Side-chain recognition between a minibinder and a sulfur carrier protein

The starting design was a helical minibinder of 69 residues that laid its second and third helices against the molybdopterin synthase sulfur carrier subunit from Secundilactobacillus. All structures and binding outcomes described here were computed, and none was measured in the laboratory.

Target sequence: MQLHVKLFAMLQEQLGDVIVVSVPEQPTADQIKQAIADASPNLRQVIGTARIAVNQEFTASGPLDVGTDDEIALIPPVSGG

Starting design: FDELLRVLRRVLNPEEYGEAVYKVRQIEQLAEQARRQAEAGRREPARTTARYAVVLVRDFREYLERVLA

The predicted pose of the binder on its target:
């Protein structure tokens, strides 16, 4: 399935407001982050420490029940750390 | 946030305090981005960024509730 992931801060500066990635059904947060990192290998480390939010809530571990109507965001760590 | 962090420094251990400071910086990063977007006339991106700064405020509140319990 394709997910539209909203980006912020340094990720937005380098990749734009939204990135579209292909993931399995009921993906984990790690699977979503992996798909984004595979599309942007130079940002893999930053993406690894970033957090996924679904409908403005940070996710629990495990498979996520997400569809095209859900809002997905990737929140990067504080830069300069 | 400055006054709150001063109080938290007195009541949290260094590890807990460091995390609190990190979460405040994360909120400030997105709030500053939203401010810059608004100043550039990019109203909808600014509103979106602000909403996620609020998500981070909730995250900070929940963290404080855990460590101060």
């Amino acid at each position: 399935m394709q997910l539209h992931v909203k980006l912020f801060a340094m990720l937005q500066e380098q990749l734009g407001d939204v990135i579209v990635v292909s993931v399995p059904e009921q993906p984990t947060a790690d699977q979503i982050k992996q798909a984004i990192a595979d599309a942007s290998p130079n940002l893999r480390q930053v993406i690894g420490t970033a957090r996924i939010a679904v409908n403005q809530e940070f996710t629990a571990s495990g498979p996520l029940d997400v569809g095209t109507d859900d809002e997905i965001a990737l929140i990067p760590p504080v830069s300069g750390g | 946030f400055d006054e709150l962090l001063r109080v938290l420094r007195r009541v949290l251990n260094p590890e807990e305090y460091g995390e609190a400071v990190y979460k405040v910086r994360q909120i400030e990063q997105l709030a500053e981005q939203a401010r810059r977007q608004a100043e550039a006339g990019r109203r909808e991106p600014a509103r979106t960024t602000a909403r996620y700064a609020v998500v981070l405020v909730r995250d900070f509140r929940e963290y404080l509730e855990r460590v101060l319990a």

On the binder's second helix, Tyr22, Arg25, Gln26 and Gln29 followed the target loop from Pro76 to Ser79, while Gln33 and Gln37 reached target Gln12. The third helix covered target Phe8, Phe58 and Ile75 and formed salt bridges with target Arg51 and Glu57. Each trial made one substitution in the working design, meaning the best design found up to that point.

The D59W variant, altered on the third helix, was predicted to be less able to bind the target. Binder Asp59 had formed a salt bridge with target Arg51 while resting against target Phe58. Tryptophan touched both residues but had no charge to offer the arginine. A salt bridge between binder Arg42 and target Asp17 also disappeared.

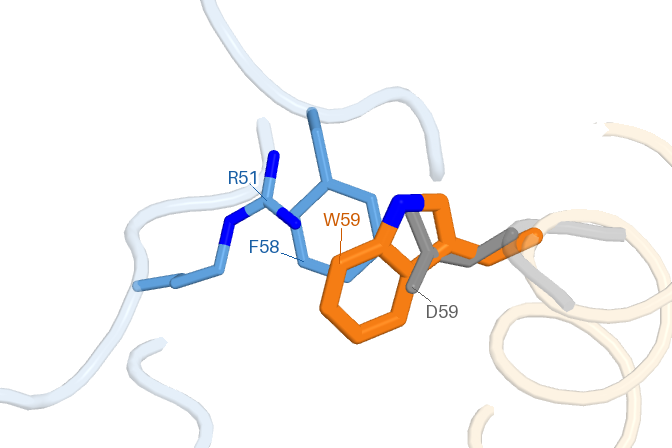
D59W is shown beside target Arg51 and Phe58, with the old side chain in gray, the new one in orange and target residues in blue. The close-ups each come from a single predicted structure, whose polar contacts are dashed; the text follows the consensus of the predictions, so the two can differ.

Binding was next computed for D59Y, which hurt it. Tyrosine stayed against target Phe58 and made hydrogen bonds to that residue's backbone and to target Glu57. These apparently did not repay the loss of the salt bridge and of nonpolar contacts made by binder Val55 and Leu56.

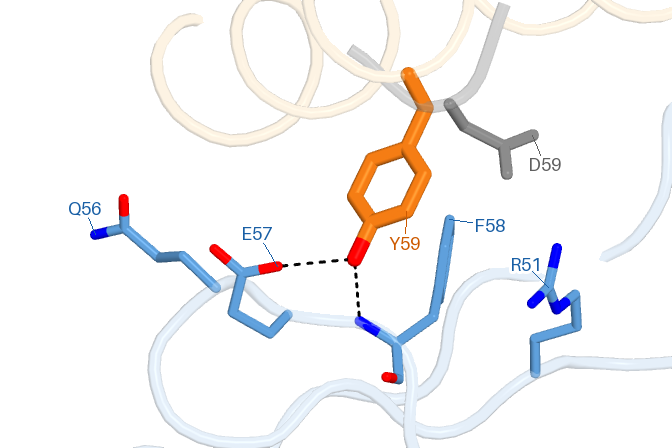
D59Y is shown with target Arg51, Gln56, Glu57 and Phe58.

V55I, one helical turn away, appeared in the model to impair binding. Isoleucine, larger by one carbon, lay against target Gln56 and Phe58 just as valine had, so the contacts did not explain the decline.

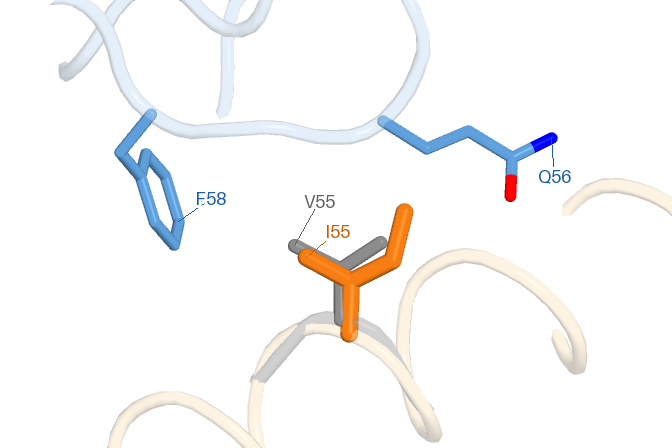
V55I is shown with target Gln56 and Phe58.

With K23Y, on the second helix, the target was expected to be held far more weakly. Binder Lys23 had sat near the like charge of target Arg51, a pairing that is normally repulsive. Yet the tyrosine variant could not be placed reliably on the target, which left the cause unknown.

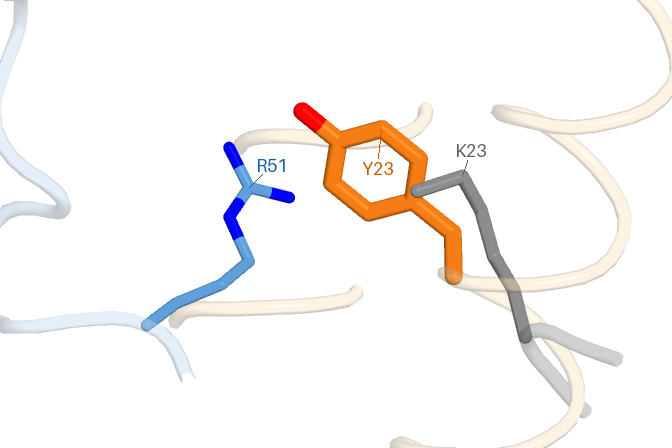
K23Y is shown with target Arg51.

The Q33D variant was predicted to be better able to bind, and it became the working design. On the second helix, binder Gln33 had formed hydrogen bonds with target Gln12 and the backbone of target Ala9, whereas the shorter aspartate only grazed Ala9. Some packing was lost elsewhere too, and the gain had no evident source in the contacts.

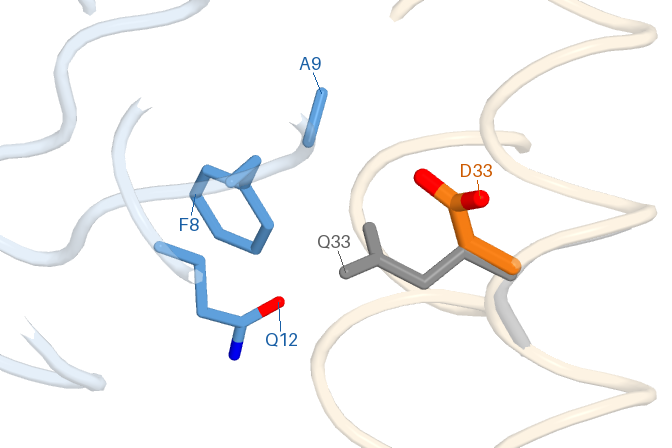
Q33D is shown with target Phe8, Ala9 and Gln12.

Binding was modelled for V55S, which hurt it badly. Serine kept valine's contact with target Gln56 but no longer reached target Phe58, and binder Gln26 and Gln29 lost hydrogen bonds to the target loop. A small polar group was probably a poor cover for the aromatic ring. Together with the isoleucine result, this suggested a site sensitive to shape as well as polarity.

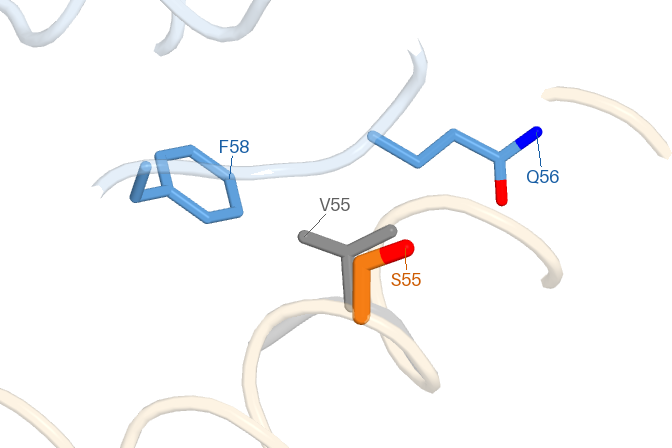
V55S is shown with target Gln56 and Phe58.

D33L appeared to impair predicted binding severely. Where aspartate had only brushed target Ala9, leucine settled against target Phe8, and binder Gln29 and Leu30 gained contacts as well. The position may have preferred a polar residue, since both aspartate and glutamine fared better in their respective comparisons with nearby surface, but the added contacts alone gave no reason for the loss.

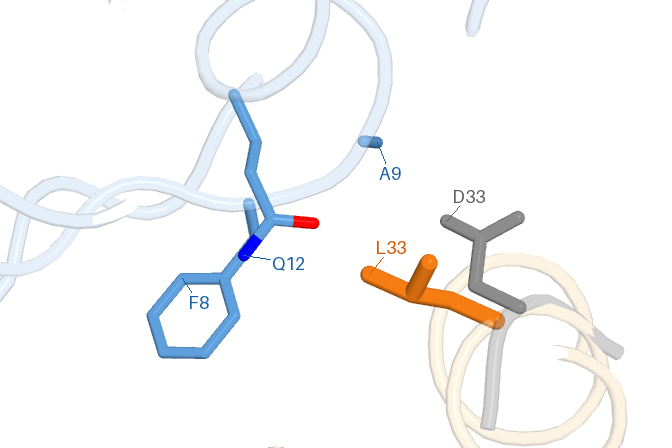
D33L is shown with target Phe8, Ala9 and Gln12.

Had D59L been adopted, the expected hold on the target would have been much weaker. Leucine removed the charge that paired with target Arg51, and no dependable bound arrangement emerged. Because it is close to aspartate in size, the result suggested that the missing charge mattered here, beyond any bulk that the aromatic replacements had added.

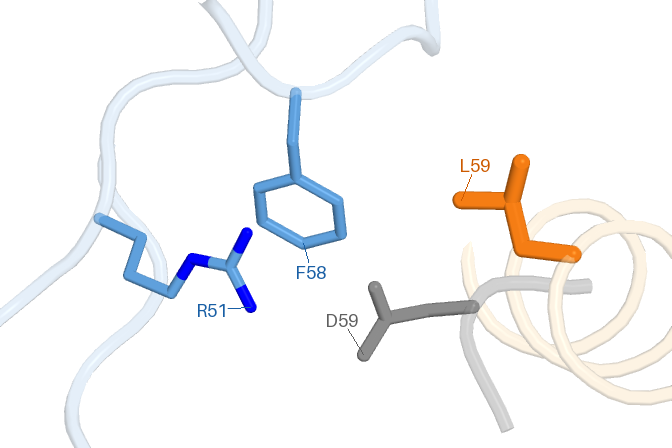
D59L is shown with target Arg51 and Phe58.

The Q29W variant was predicted to bind about as well as the working design and was not retained. Binder Gln29 had made hydrogen bonds to the side chain and backbone of target Ser79. Tryptophan instead spread across target Ala9, Met10, Pro76, Pro77 and Val78, while binder Asp33 came near the like charge of target Glu13. Gains and losses seemed to cancel.

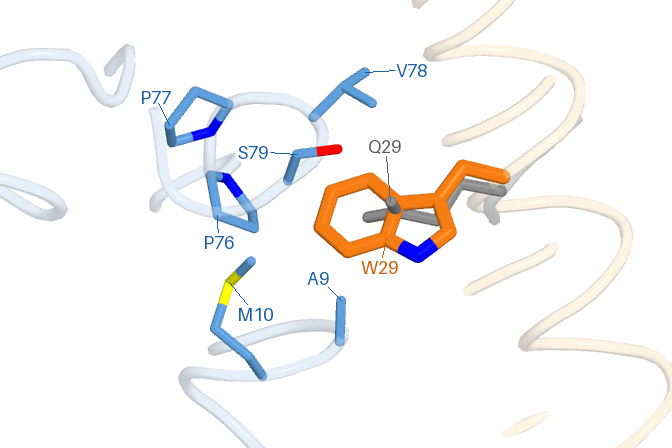
Q29W is shown with target Ala9, Met10 and Pro76 through Ser79.

Binding was computed again for D59Y, now alongside Asp33, and the substitution again hurt it. Tyrosine traded the salt bridge to target Arg51 for hydrogen bonds with target Glu57 and the Phe58 backbone, and binder Val55 lost touch with Phe58. Neutral hydrogen bonds once more seemed a poor exchange for the ion pair.

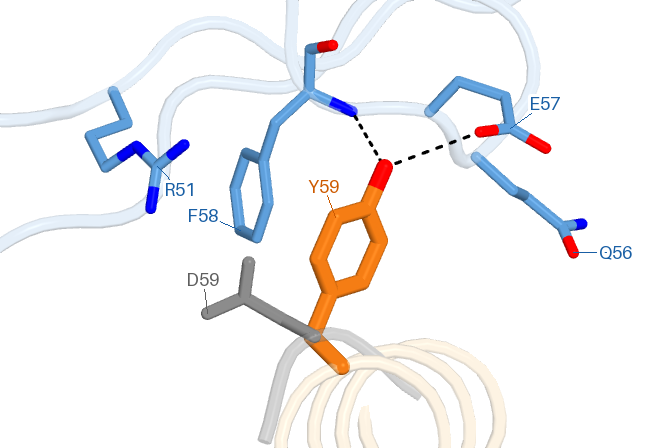
D59Y is shown with target Arg51, Gln56, Glu57 and Phe58.

Y52L appeared in the calculation to impair binding greatly. From the middle of the third helix, binder Tyr52 had contacted target Phe8, Gln56, Glu71, Ala73 and Ile75, with a hydrogen bond to Glu71. The leucine variant found no convincing position on the target, plausibly because a shorter aliphatic chain could neither span that surface nor supply the bond.

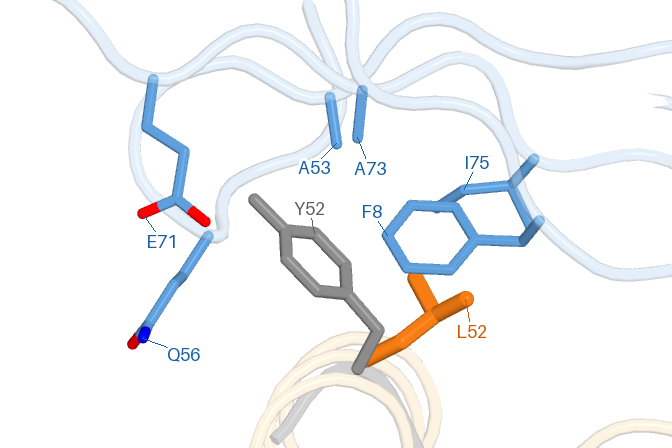
Y52L is shown with target Phe8, Gln56, Glu71, Ala73 and Ile75.

With T49W, a turn earlier on that helix, the target was expected to be held far more weakly. Binder Thr49 had made only glancing contact with target Phe8 and Gln12, and with tryptophan the complex could not be modelled with confidence. There may have been too little room for an indole ring.

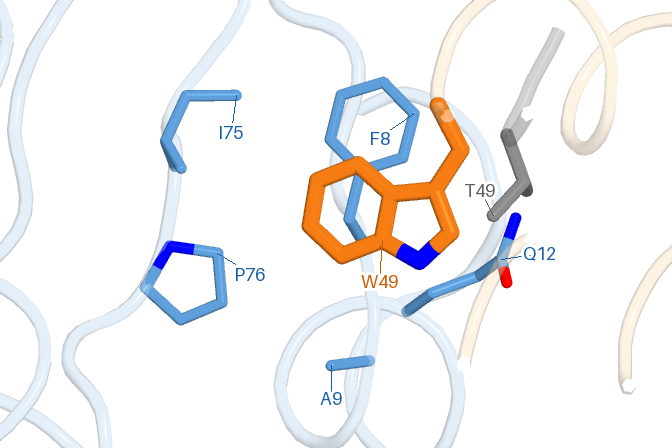
T49W is shown with target Phe8, Ala9, Gln12, Ile75 and Pro76.

The Q37E variant, changed late in the second helix, was predicted to be much less able to bind. Glutamate preserved glutamine's hydrogen bond to target Gln12, and binder Leu56 regained contact with target Ile75, so no lost contact accounted for the result. One possibility was that extra negative charge suited this region poorly, given the target's Glu13 and Asp17.

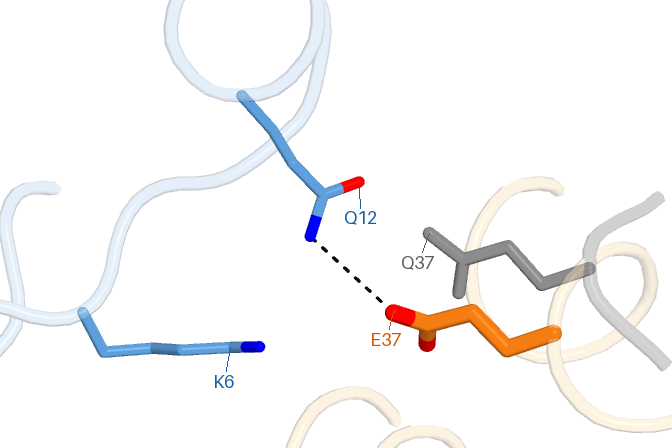
Q37E is shown with target Lys6 and Gln12.

Binding was modelled for Y52F, which hurt it markedly. The ring kept most of tyrosine's packing, but the hydrogen bond to target Glu71 and the contact with target Ile75 were gone. The binder's own Arg51 paired with Glu71 instead, coming close to the positive charge of target Lys6. As with leucine, the missing hydroxyl was a likely cause.

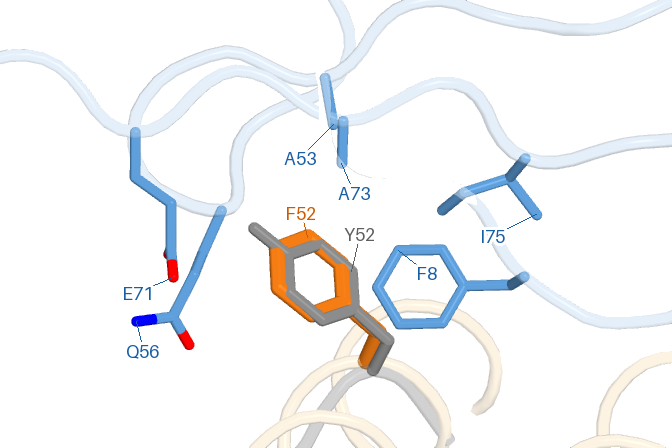
Y52F is shown with target Phe8, Gln56, Glu71, Ala73 and Ile75.

E15D appeared to have essentially no effect on predicted binding, and binder Glu15 was kept. At the start of the second helix, neither acid made lasting contact with the target, so shortening the side chain presumably changed little.

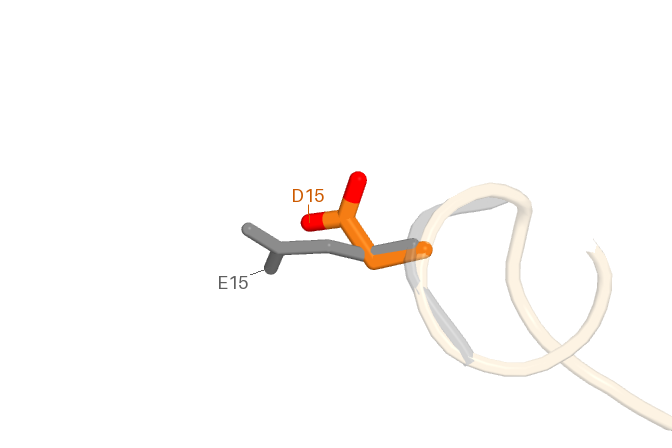
E15D is shown with no target residue near enough to be drawn.

With Q29M, the target was expected to be held more tightly, and the substitution joined Q33D in the working design. Methionine gave up glutamine's hydrogen bonds to target Ser79 and lay against target Pro76 and Pro77. Binder Asp33 and Thr49 closed on target Ala9 and Phe8, respectively, although Asp33 also neared the like-charged target Glu13. A flexible nonpolar chain may have fitted the proline rings more comfortably than the rigid tryptophan had.

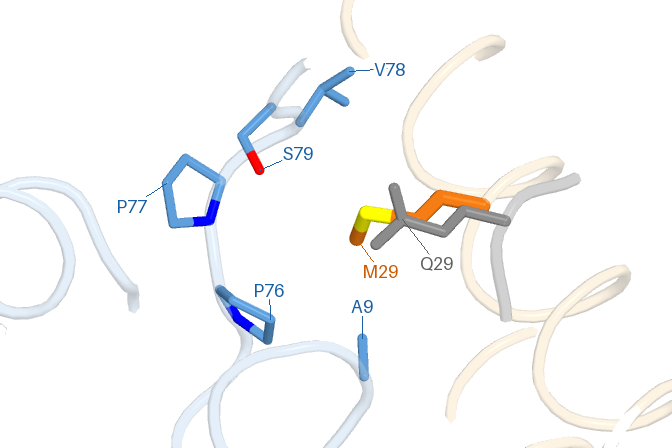
Q29M is shown with target Ala9 and Pro76 through Ser79.

The L30F variant was predicted to be better able to bind and was carried forward. On the second helix, binder Leu30 had scarcely reached target Phe8, Ala9 and Ile75, whereas phenylalanine nestled against Phe8, Ile75 and Pro76. Binder Met29 shifted from the prolines to target Val78. The larger ring probably filled a hydrophobic space that leucine had left partly empty.

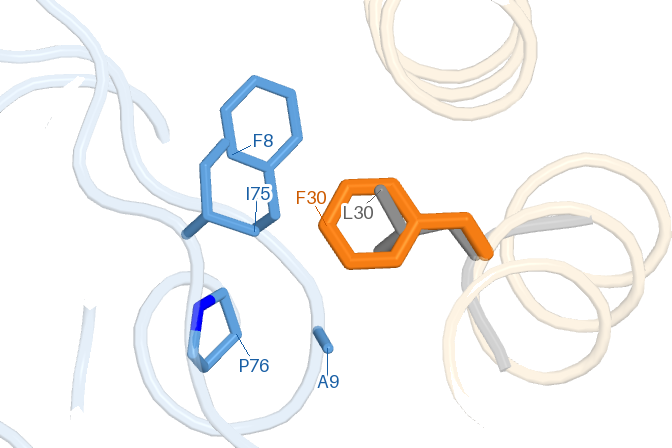
L30F is shown with target Phe8, Ala9, Ile75 and Pro76.

Binding was computed for F30H, which hurt it sharply. Histidine left target Phe8 and Ile75 for a hydrogen bond to the backbone of target Pro76 and a contact with Val78, from which binder Tyr22 and Arg25 came away. The site seemed to call for a hydrophobic ring, a need that the smaller, polar imidazole did not meet.

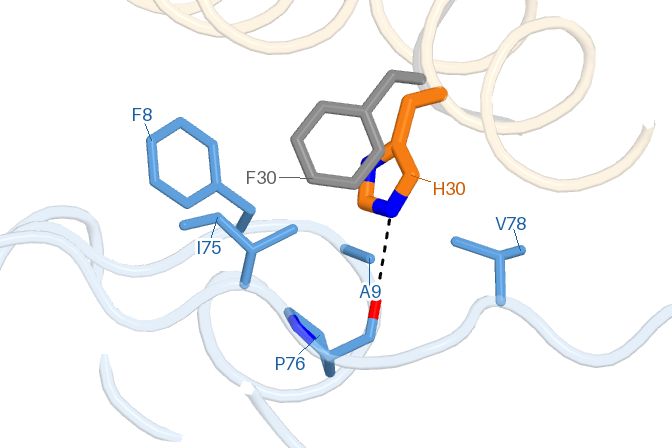
F30H is shown with target Phe8, Ala9, Ile75, Pro76 and Val78.

Q26F appeared in the model to impair binding severely. Binder Gln26 had touched target Val78 and formed a hydrogen bond with the backbone of target Pro76. Phenylalanine lay along target Ile75 through Val78 but could not make that bond, and binder Phe30 lost its contact with Pro76. The new ring may have both deprived a backbone carbonyl of its partner and crowded its neighbour.

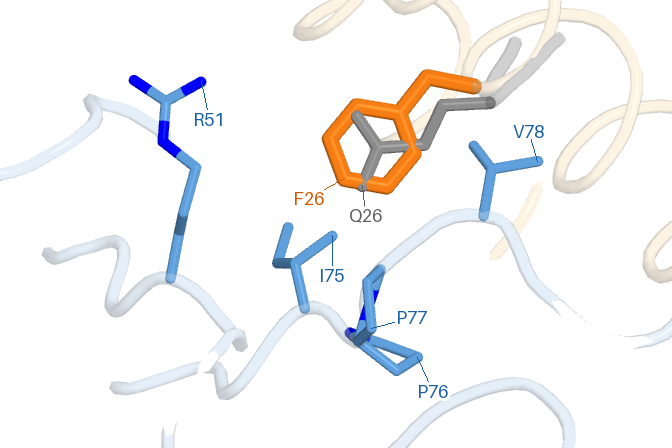
Q26F is shown with target Arg51 and Ile75 through Val78.

The best design overall carried Q33D, Q29M and L30F, all on the second helix. It was predicted to bind far better than the starting design, and its interface was modelled with confidence.

Final design: FDELLRVLRRVLNPEEYGEAVYKVRQIEMFAEDARRQAEAGRREPARTTARYAVVLVRDFREYLERVLA

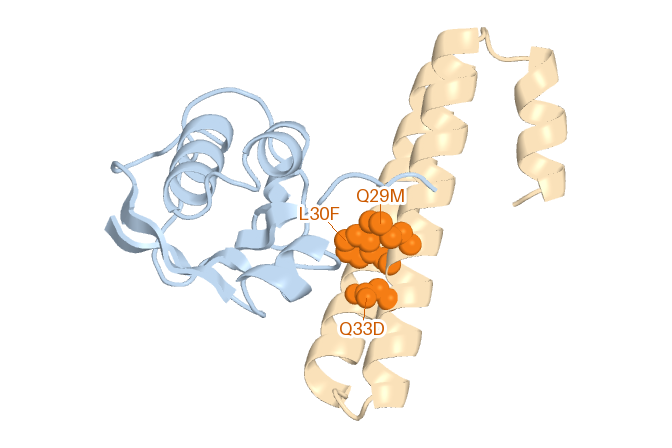
The whole final complex is shown with the target in pale blue, the binder in pale orange and the side chains that differ from the start as orange spheres.

For this target, the predictions favored a hydrophobic centre bordered by specific polar contacts. On the binder's third helix, they called for tyrosine at position 52 to cover the strand surface and bond to target Glu71, valine at 55 against target Phe58, and aspartate at 59 opposite target Arg51. On the second helix, they favored glutamine at 26 for the target's Pro76 backbone, flexible methionine at 29 along the same loop, and phenylalanine at 30 against target Phe8, Ile75 and Pro76. Aspartate was preferred at 33, for reasons that remained unclear.

The same predictions weighed against uncharged replacements at binder position 59, loss of the hydroxyl at 52, serine or isoleucine at 55, a polar ring at 30, leucine at 33, an acid at 37, and large aromatic groups at 23, 26 and 49. Added packing was favored at positions 29 and 30, but it did not compensate for giving up the polar partners of target Arg51 or the Pro76 backbone.